Client: What is the target, and where does the binder sit?

Consultant: It is an HTH cro/C1-type domain-containing protein from Pseudonocardia, possibly just one domain of it. The site spans two helical stretches and their neighbouring loops. All structures and outcomes here come from comparing computer predictions, and none is measured.

Client: The target sequence is: MNLLRLRFTHPDNLTDSEILMAASDLRSDHYRLRPQDVARIVEAVRRRHDLTAREIATLTGYPLRTVFRILRQR

The starting nanobody, numbered sequentially along its chain, is: QVQLQESGGGLVQPGGSLRLSCAASGFTSDIFMMGWFRQAPGKEREFVAASLKSGRLTNYADSVKGRFTISTDNAKNTVYLQMNSLNSGDTAVYYCAATTGRDFRGISETGYNYWGQGTQVTVSS

Predicted starting complex, target first:
């Protein structure tokens, strides 16, 4: 995943591959994403693909409560 | 314990089409994503396509975009790969794979815990 592309690309323009790789990066200790980058990934995934909060939690590795909290922060 | 069974491989002429199927059985409620990988002789296994079991998110290797379509039938725990405009570079053993999400690693094969035995696809003139 190119972190610069993630940080500077509108969420609607991220490809499915970029979303999947970003979700994988969130599960790994090798990458540190800023809170705003995490929120952008979660919002892009939910908005573009109509994913459930549980699907988002599985993709990102975040607890379900954390995903709900992120989604409420419009 | 999840078992995966591929079908639909065979011999096809360049430009032809094939449809692969992969049926999952066993503890299938834990499956999060299913996908396809392929391995040509003497090469490393490579990602082809994957889909959430729900079908809501799909992803393709660049080499197959526009030619291959992955789809799911969630009620039957089955994933399909429609392969069109086949060329000799598509000759390989195609493997179905599944992940429970606990091991999810994006498109990396290391995130897939369950694998089929493979089905041969041969594209010859």
């Amino acid at each position: 995943m190119n972190l610069l592309r993630l940080r500077f690309t509108h969420p609607d323009n991220l490809t499915d591959s970029e979303i999947l790789m970003a979700a994988s990066d969130l599960r790994s200790d090798h990458y540190r994403l800023r809170p705003q980058d995490v929120a952008r990934i979660v919002e892009a995934v939910r908005r573009r693909h109509d994913l459930t909060a549980r699907e988002i939690a599985t993709l990102t590795g975040y607890p379900l409560r954390t995903v709900f909290r992120i989604l409420r922060q419009r | 314990q999840v078992q995966l069974q591929e079908s639909g491989g065979g011999l096809v002429q360049p430009g032809g089409s094939l449809r692969l199927s992969c049926a999952a059985s066993g503890f299938t409620s834990d499956i999060f994503m299913m996908g396809w990988f392929r391995q040509a002789p003497g090469k490393e296994r490579e990602f082809v396509a994957a889909s959430l079991k729900s079908g809501r998110l799909t992803n393709y290797a660049d080499s197959v975009k526009g030619r291959f379509t992955i789809s799911t039938d969630n009620a039957k725990n089955t994933v399909y790969l429609q392969m069109n405009s086949l060329n000799s570079g598509d000759t390989a053993v195609y493997y179905c794979a599944a992940t429970t999400g606990r091991d999810f690693r994006g498109i990396s094969e290391t995130g897939y815990n369950y694998w089929g035995q493979g089905t041969q696809v041969t594209v010859s003139s």

How do they meet?

Consultant: The binder's CDR1 places Phe32 on target Thr58 and Leu59. CDR2 reaches target Ser17, Leu20, His49, Leu51 and Glu55, while CDR3 meets target Leu20, Arg27 and Leu59. This design is our first baseline, and each mutant is built on and compared with the baseline of the moment.

Client: Does Gly101Arg in CDR3 favour or disfavour binding?

Consultant: It is predicted to disfavour binding. The glycine's backbone hydrogen-bonds to target Arg27, and the mutant has no reliable pose. A long, positive side chain may be unwelcome so near another arginine.

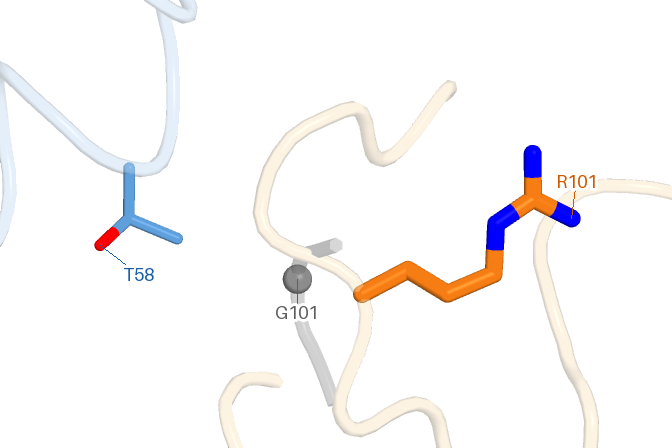
Gly101Arg overlaid on the baseline pose near target Thr58, with the old side chain gray, the new one orange and target residues blue. Here and below, any dashes link polar atoms that lie close in one sampled model; only those that persist from model to model count as bonds in the text.

Client: Is binding better after Phe32Trp + Arg102Asp?

Consultant: No, it is predicted to be worse. Phe32 rests on target Thr58 and Leu59, and CDR3's Arg102 makes a backbone hydrogen bond to target Arg27. The mutant cannot be placed with confidence, so either the larger ring or the reversed charge could be responsible.

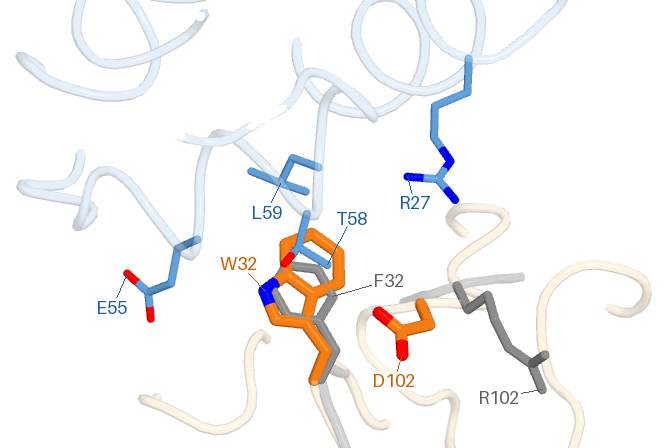
Phe32Trp + Arg102Asp overlaid on the baseline pose, with target Arg27, Glu55, Thr58 and Leu59.

Client: Suppose I claim Arg56Tyr + Phe104Asp binds better than the baseline. Do you agree?

Consultant: I disagree; modelled binding is far worse. Arg56 in CDR2 touches target His49 and Leu51 and forms a salt bridge with Glu55. Phe104 in CDR3 lies against target Leu20, Arg27 and Leu59. No dependable pose emerges. Putting a charge against those leucines is plausibly costly, though the two effects cannot be separated.

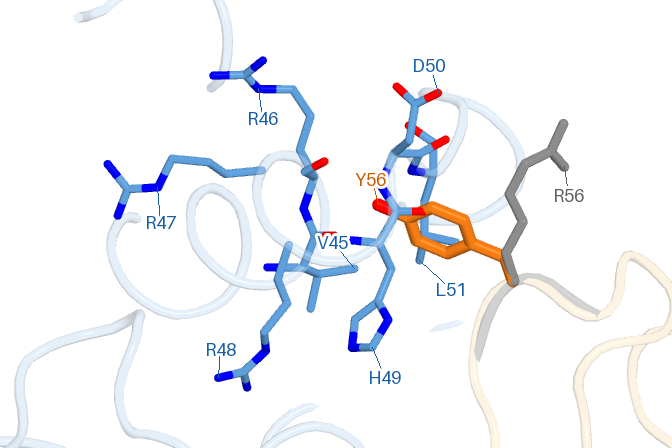
Arg56Tyr overlaid on the baseline pose beside target residues Val45 to Leu51.

Client: Is binding impaired by Arg105Asn + Ser108Arg, both in CDR3?

Consultant: Not at all; it is predicted to improve. Arg105 only grazed target Ser24, whereas Asn105 hydrogen-bonds to it through backbone and side chain. Ser108 had no lasting contact, whereas Arg108 forms a salt bridge with target Asp25. Binder Ile107 also gains target Met21, while binder Leu52 loses Leu51. Either replacement could carry the gain, and both enter the baseline.

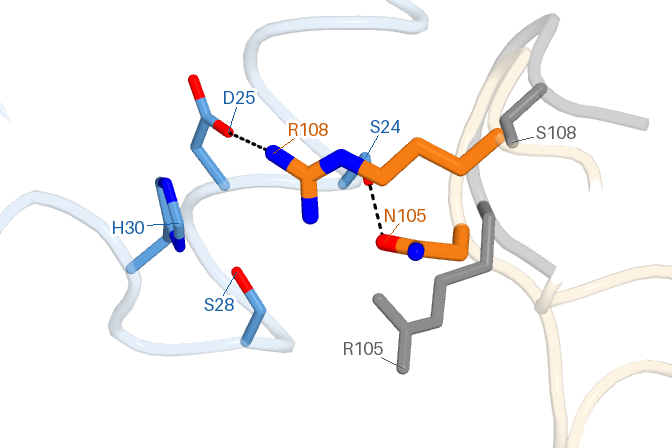
Arg105Asn + Ser108Arg with target Ser24, Asp25, Ser28 and His30.

Client: What does Arg56Asp + Phe104Ile do for binding?

Consultant: The prediction strongly disfavours it and offers no trustworthy pose. Arg56 was contacting target Asp50, Leu51 and Glu55, so an aspartate would face two acids. Isoleucine stays hydrophobic but may not cover target Leu20, Ser24, Arg27 and Leu59 as the phenyl ring does. Both explanations are inferences.

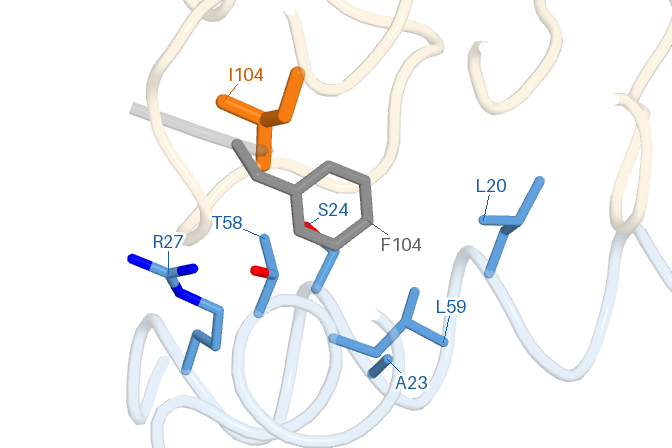
Phe104Ile overlaid on the baseline pose, with target Leu20, Ala23, Ser24, Arg27, Thr58 and Leu59.

Client: Is binding better after Phe32Leu + Gly106Arg?

Consultant: No, it is computed to be far worse. Phe32 covers target Glu55, Thr58 and Leu59, and the backbone of CDR3's Gly106 hydrogen-bonds to target Ser24. The mutant's placement is uncertain. Leucine may offer too little surface, or arginine may crowd a close backbone approach.

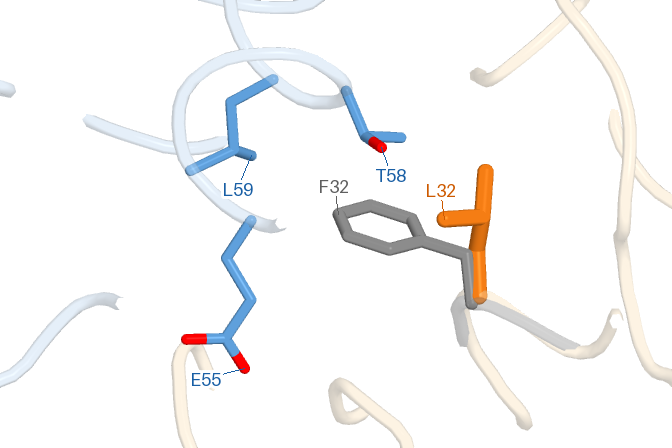
Phe32Leu overlaid on the baseline pose, with target Glu55, Thr58 and Leu59.

Client: My claim is that Leu52Pro + Leu57Trp, in CDR2, beats the baseline. Agree or disagree?

Consultant: Disagree; it is expected to bind far worse. Leu52 only brushes target Leu51 and Glu55, while Leu57 sits against target Leu20 and Leu51. With no convincing pose, I can only suggest that proline distorts the loop or tryptophan overfills the space.

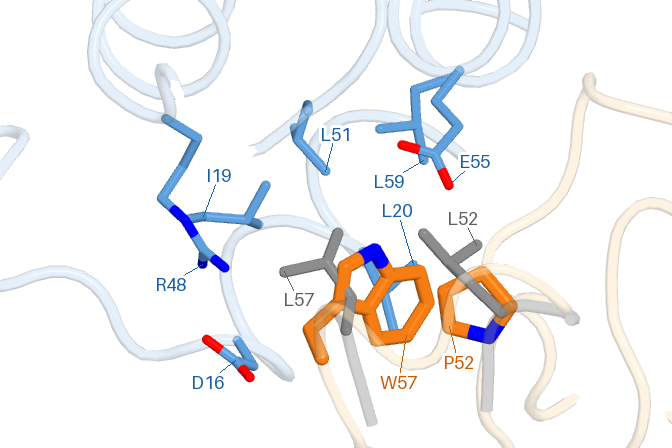
Leu52Pro + Leu57Trp overlaid on the baseline pose, with target residues including Leu20, Leu51 and Glu55.

Client: Is binding impaired by Arg56Ser + Gly101Pro?

Consultant: No, predicted binding is enhanced. Ser56 keeps the hydrogen bond to the backbone of target Asp50, though the Leu51 contact and Glu55 salt bridge go. Pro101 keeps the backbone bond to target Arg27 and adds packing on target Thr58. The binder's own Thr58 gains a backbone bond to target Asp16. Proline may also stiffen CDR3, but neither replacement can take sole credit. Both join the baseline, so that salt bridge appears dispensable here.

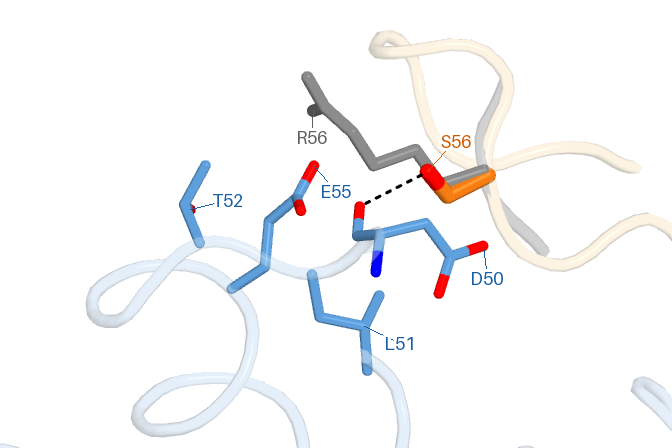
Arg56Ser with target Asp50, Leu51, Thr52 and Glu55.

Client: Does Ser54Leu in CDR2 favour or disfavour binding?

Consultant: It heavily disfavours binding in the model. Ser54 hydrogen-bonds to target Glu55, while leucine makes no stable contact. The binder shifts, and Ser56 loses its bond to target Asp50; new contacts from binder Asn59 and Phe104 do not compensate. As this is a lone replacement, it suggests the small hydroxyl side chain helps anchor CDR2.

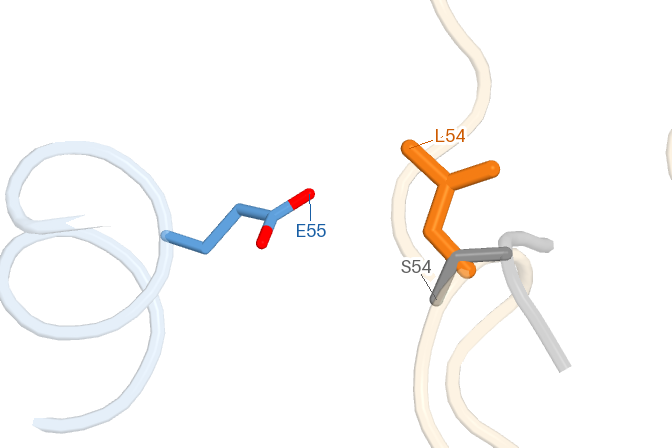
Ser54Leu with target Glu55.

Client: Is binding better after Phe32Arg + Leu57Asp?

Consultant: No, the prediction is far worse, without a credible pose. Phe32 lies on target Glu55, Thr58 and Leu59, and Leu57 now nestles among target Asp16, Ile19, Leu20, Leu51 and Leu59. Both replacements put charges on largely nonpolar surfaces, which probably costs packing and strips water from the charged groups.

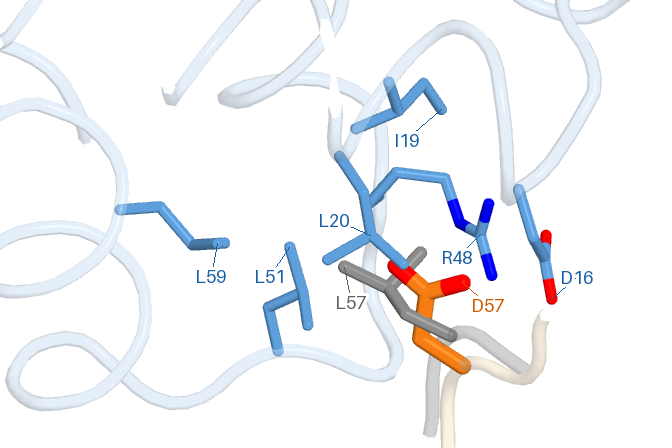
Leu57Asp overlaid on the baseline pose, with target Asp16, Ile19, Leu20, Arg48, Leu51 and Leu59.

Client: Would you agree that Ser56Pro + Asn105Asp is a better binder than the baseline?

Consultant: I would not; it is predicted to bind far worse. Pro56 touches target Leu51 but cannot donate serine's hydrogen bond to the Asp50 backbone. Asp105 loses asparagine's bond to target Ser24 and finds no other partner. Binder Ser54 also lets go of target Glu55, so a disturbed CDR2 may be part of the cause.

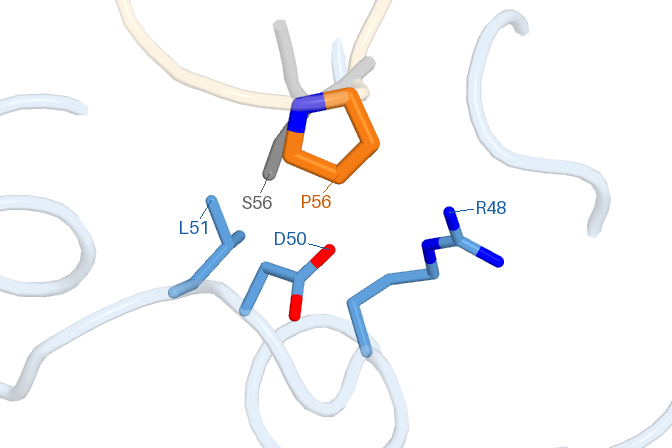
Ser56Pro with target Arg48, Asp50 and Leu51.

Client: Is binding impaired by Thr110Ser in CDR3?

Consultant: No, predicted binding is about the same. Neither side chain holds a contact with the target, which probably explains the tolerance. Binder Ser56 gains a backbone bond to target Arg48 without clear benefit, and the baseline keeps Thr110.

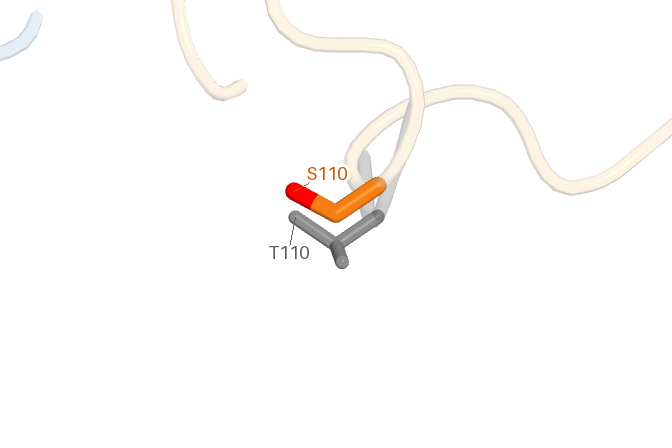
Thr110Ser, with no target residue near enough to draw.

Client: Does Phe32Leu + Thr58Tyr favour or disfavour binding?

Consultant: It disfavours binding, as modelled. Leu32 only skims target Thr58 and Leu59, where the ring packed against them. In CDR2, Tyr58 keeps threonine's backbone bond to target Asp16. Nearby contacts rearrange, with binder Ser56 losing target Asp50 and binder Leu57 trading Leu20 for His49. Thinner packing at position 32 is a plausible cause, but tyrosine may contribute.

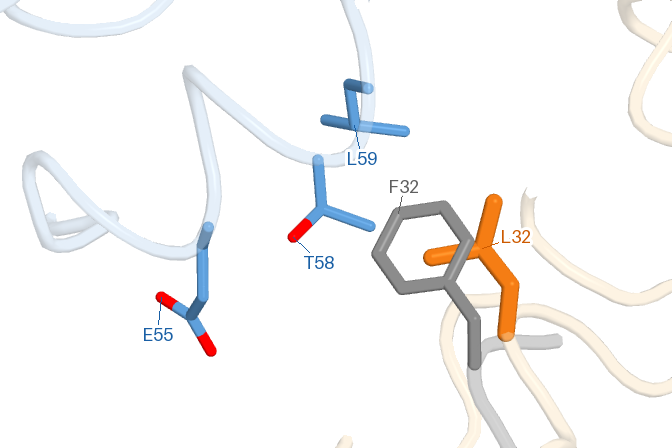
Phe32Leu with target Glu55, Thr58 and Leu59.

Client: Is binding better after Ser54His?

Consultant: No, it is expected to be far worse. Histidine can form hydrogen bonds, yet here it hardly reaches target Glu55, serine's partner. The pose moves, CDR2 picks up target His49 and loses its Asp50 bond, and binder Met33 leaves target Leu20. Together with the leucine result, this suggests that size and geometry matter as well as polarity.

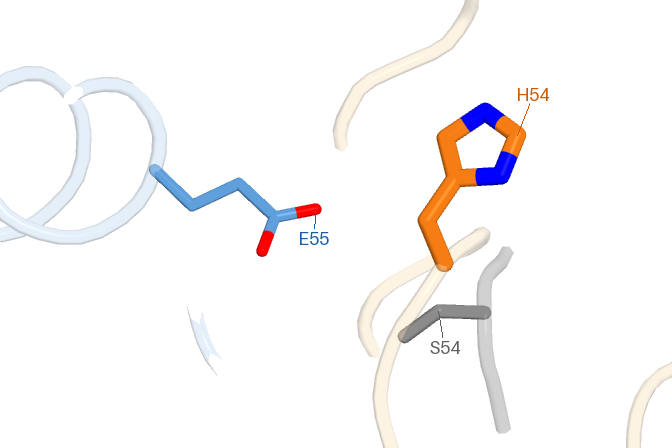
Ser54His with target Glu55.

Client: I claim Asn105Arg binds better than the baseline. Agree or disagree?

Consultant: Agree; it is predicted to bind far better and becomes the baseline. The local contacts do not explain why, since the hydrogen bond to target Ser24 goes and arginine lies near the like-charged target Arg27. Elsewhere, binder Leu52 gains target Leu20 and Leu59, and binder Ser56 bonds to target Arg48, although some contacts, including Pro101's bond to target Arg27, disappear. The gain may come from that reseating. This restores the starting residue, hinting that Ser108Arg drove the earlier paired improvement.

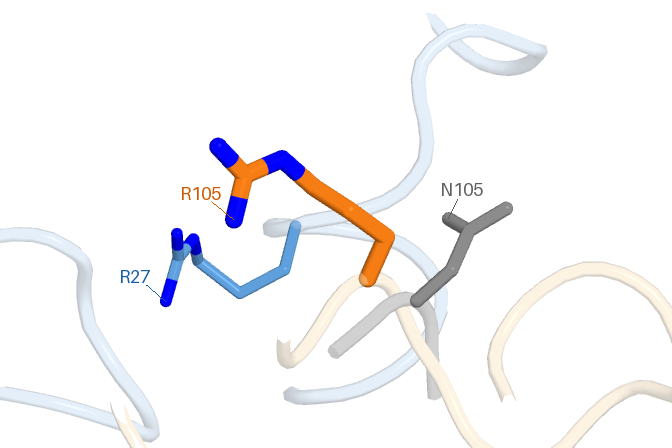
Asn105Arg near target Arg27, with the previous binder overlaid on the new pose.

Client: Is binding impaired by Leu52Arg + Ser54Tyr?

Consultant: Yes, severely, according to the prediction. Arg52 touches target Leu51 and forms a salt bridge with Glu55, but gives up leucine's packing on target Leu20 and Leu59. Tyr54 loses the hydrogen bond to Glu55, and binder Ser56 detaches from target Arg48 and Asp50. The new salt bridge does not make up for this, and the result fits the other large side chains at position 54.

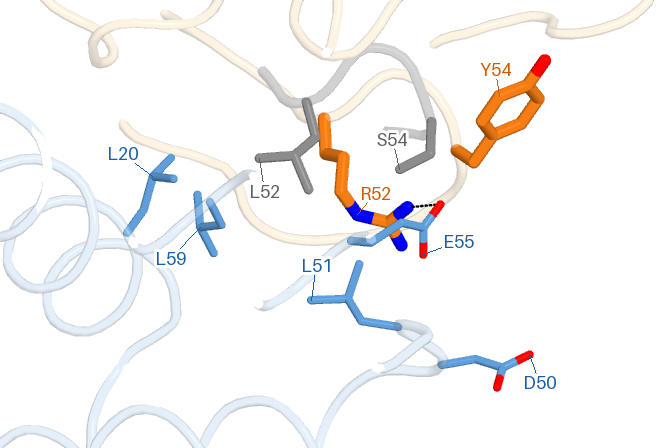
Leu52Arg + Ser54Tyr with target Leu20, Asp50, Leu51, Glu55 and Leu59.

Client: How does Ile107Thr in CDR3 affect binding?

Consultant: It strongly disfavours computed binding. Isoleucine lies across target Leu20, Met21 and Ser24, with a backbone bond to Ser24. The smaller, more polar threonine makes only glancing contact with Met21 and Ser24. Binder Leu52 and Leu57 lose packing too, suggesting that hydrophobic bulk here helps seat the whole interface.

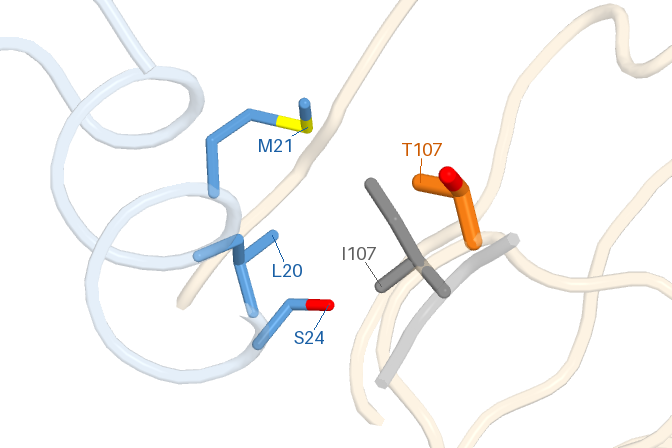
Ile107Thr with target Leu20, Met21 and Ser24.

Client: Is binding better after Thr58Ile + Arg105Trp?

Consultant: No, it is predicted to be far worse. Binder Thr58 has a backbone bond with target Ser17, while isoleucine bonds to target Asp16 instead. Trp105 removes the positive charge near target Arg27 but scarcely meets target Ser24 and Ser28. The Leu52 and Ser56 contacts that arrived with Arg105 vanish, so the favourable seating may be undone, though either replacement could be responsible.

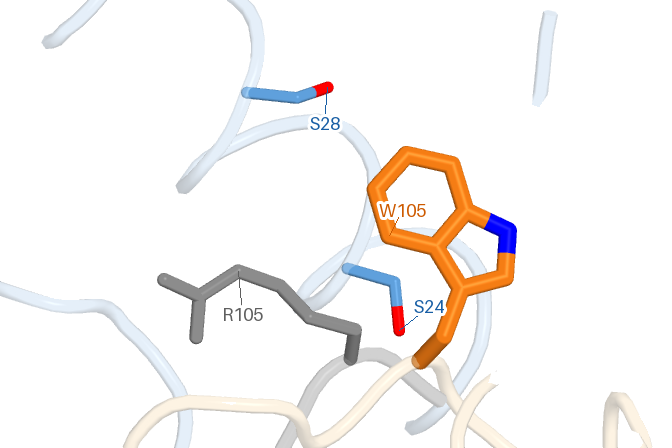
Arg105Trp near target Ser24 and Ser28, with the baseline overlaid on the new pose.

Client: Which design comes out best overall?

Consultant: The baseline carrying Arg56Ser + Gly101Pro + Ser108Arg, with Arg105 restored. It is predicted to bind far better than the start, with a confidently modelled interface.

Its sequence is: QVQLQESGGGLVQPGGSLRLSCAASGFTSDIFMMGWFRQAPGKEREFVAASLKSGSLTNYADSVKGRFTISTDNAKNTVYLQMNSLNSGDTAVYYCAATTPRDFRGIRETGYNYWGQGTQVTVSS

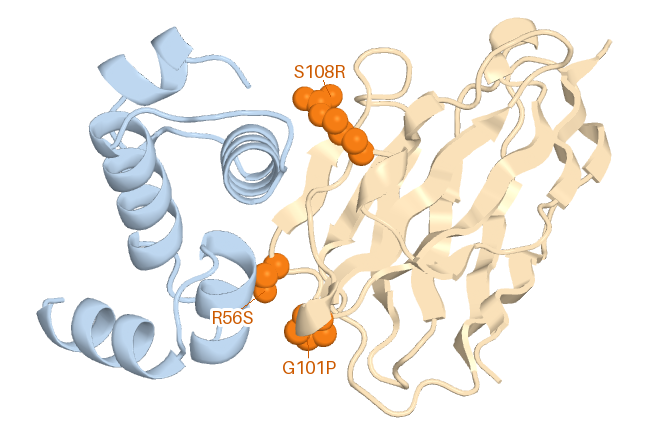
The final complex, with the target pale blue, the binder pale orange and side chains that differ from the start as orange spheres.

Client: What does this target want from a binder?

Consultant: The predictions favour hydrophobic cover over target Ile19, Leu20, Met21, Leu51, Thr58 and Leu59. Binder Ile107 has the most direct support. Phe32 and Phe104 supply aromatic rings, and Leu52 and Leu57 aliphatic packing, though those four are only replaced in pairs.

Around that patch, the predictions favour small hydrogen-bond donors: binder Ser54 for target Glu55, and Ser56 for the Asp50 backbone. Binder Thr58 and Asn59 hold target Ser17. In CDR3 they favour Arg108 opposite target Asp25, Arg105 despite its positive neighbour, and Pro101, whose benefit is not separated from Ser56's.

They argue against bulk at binder position 54, arginine at 101, a smaller polar residue at 107, and probably charges on the hydrophobic patch or proline at 52 and 56. An added salt bridge or hydrogen bond is favoured only if the rest of the interface stays well seated.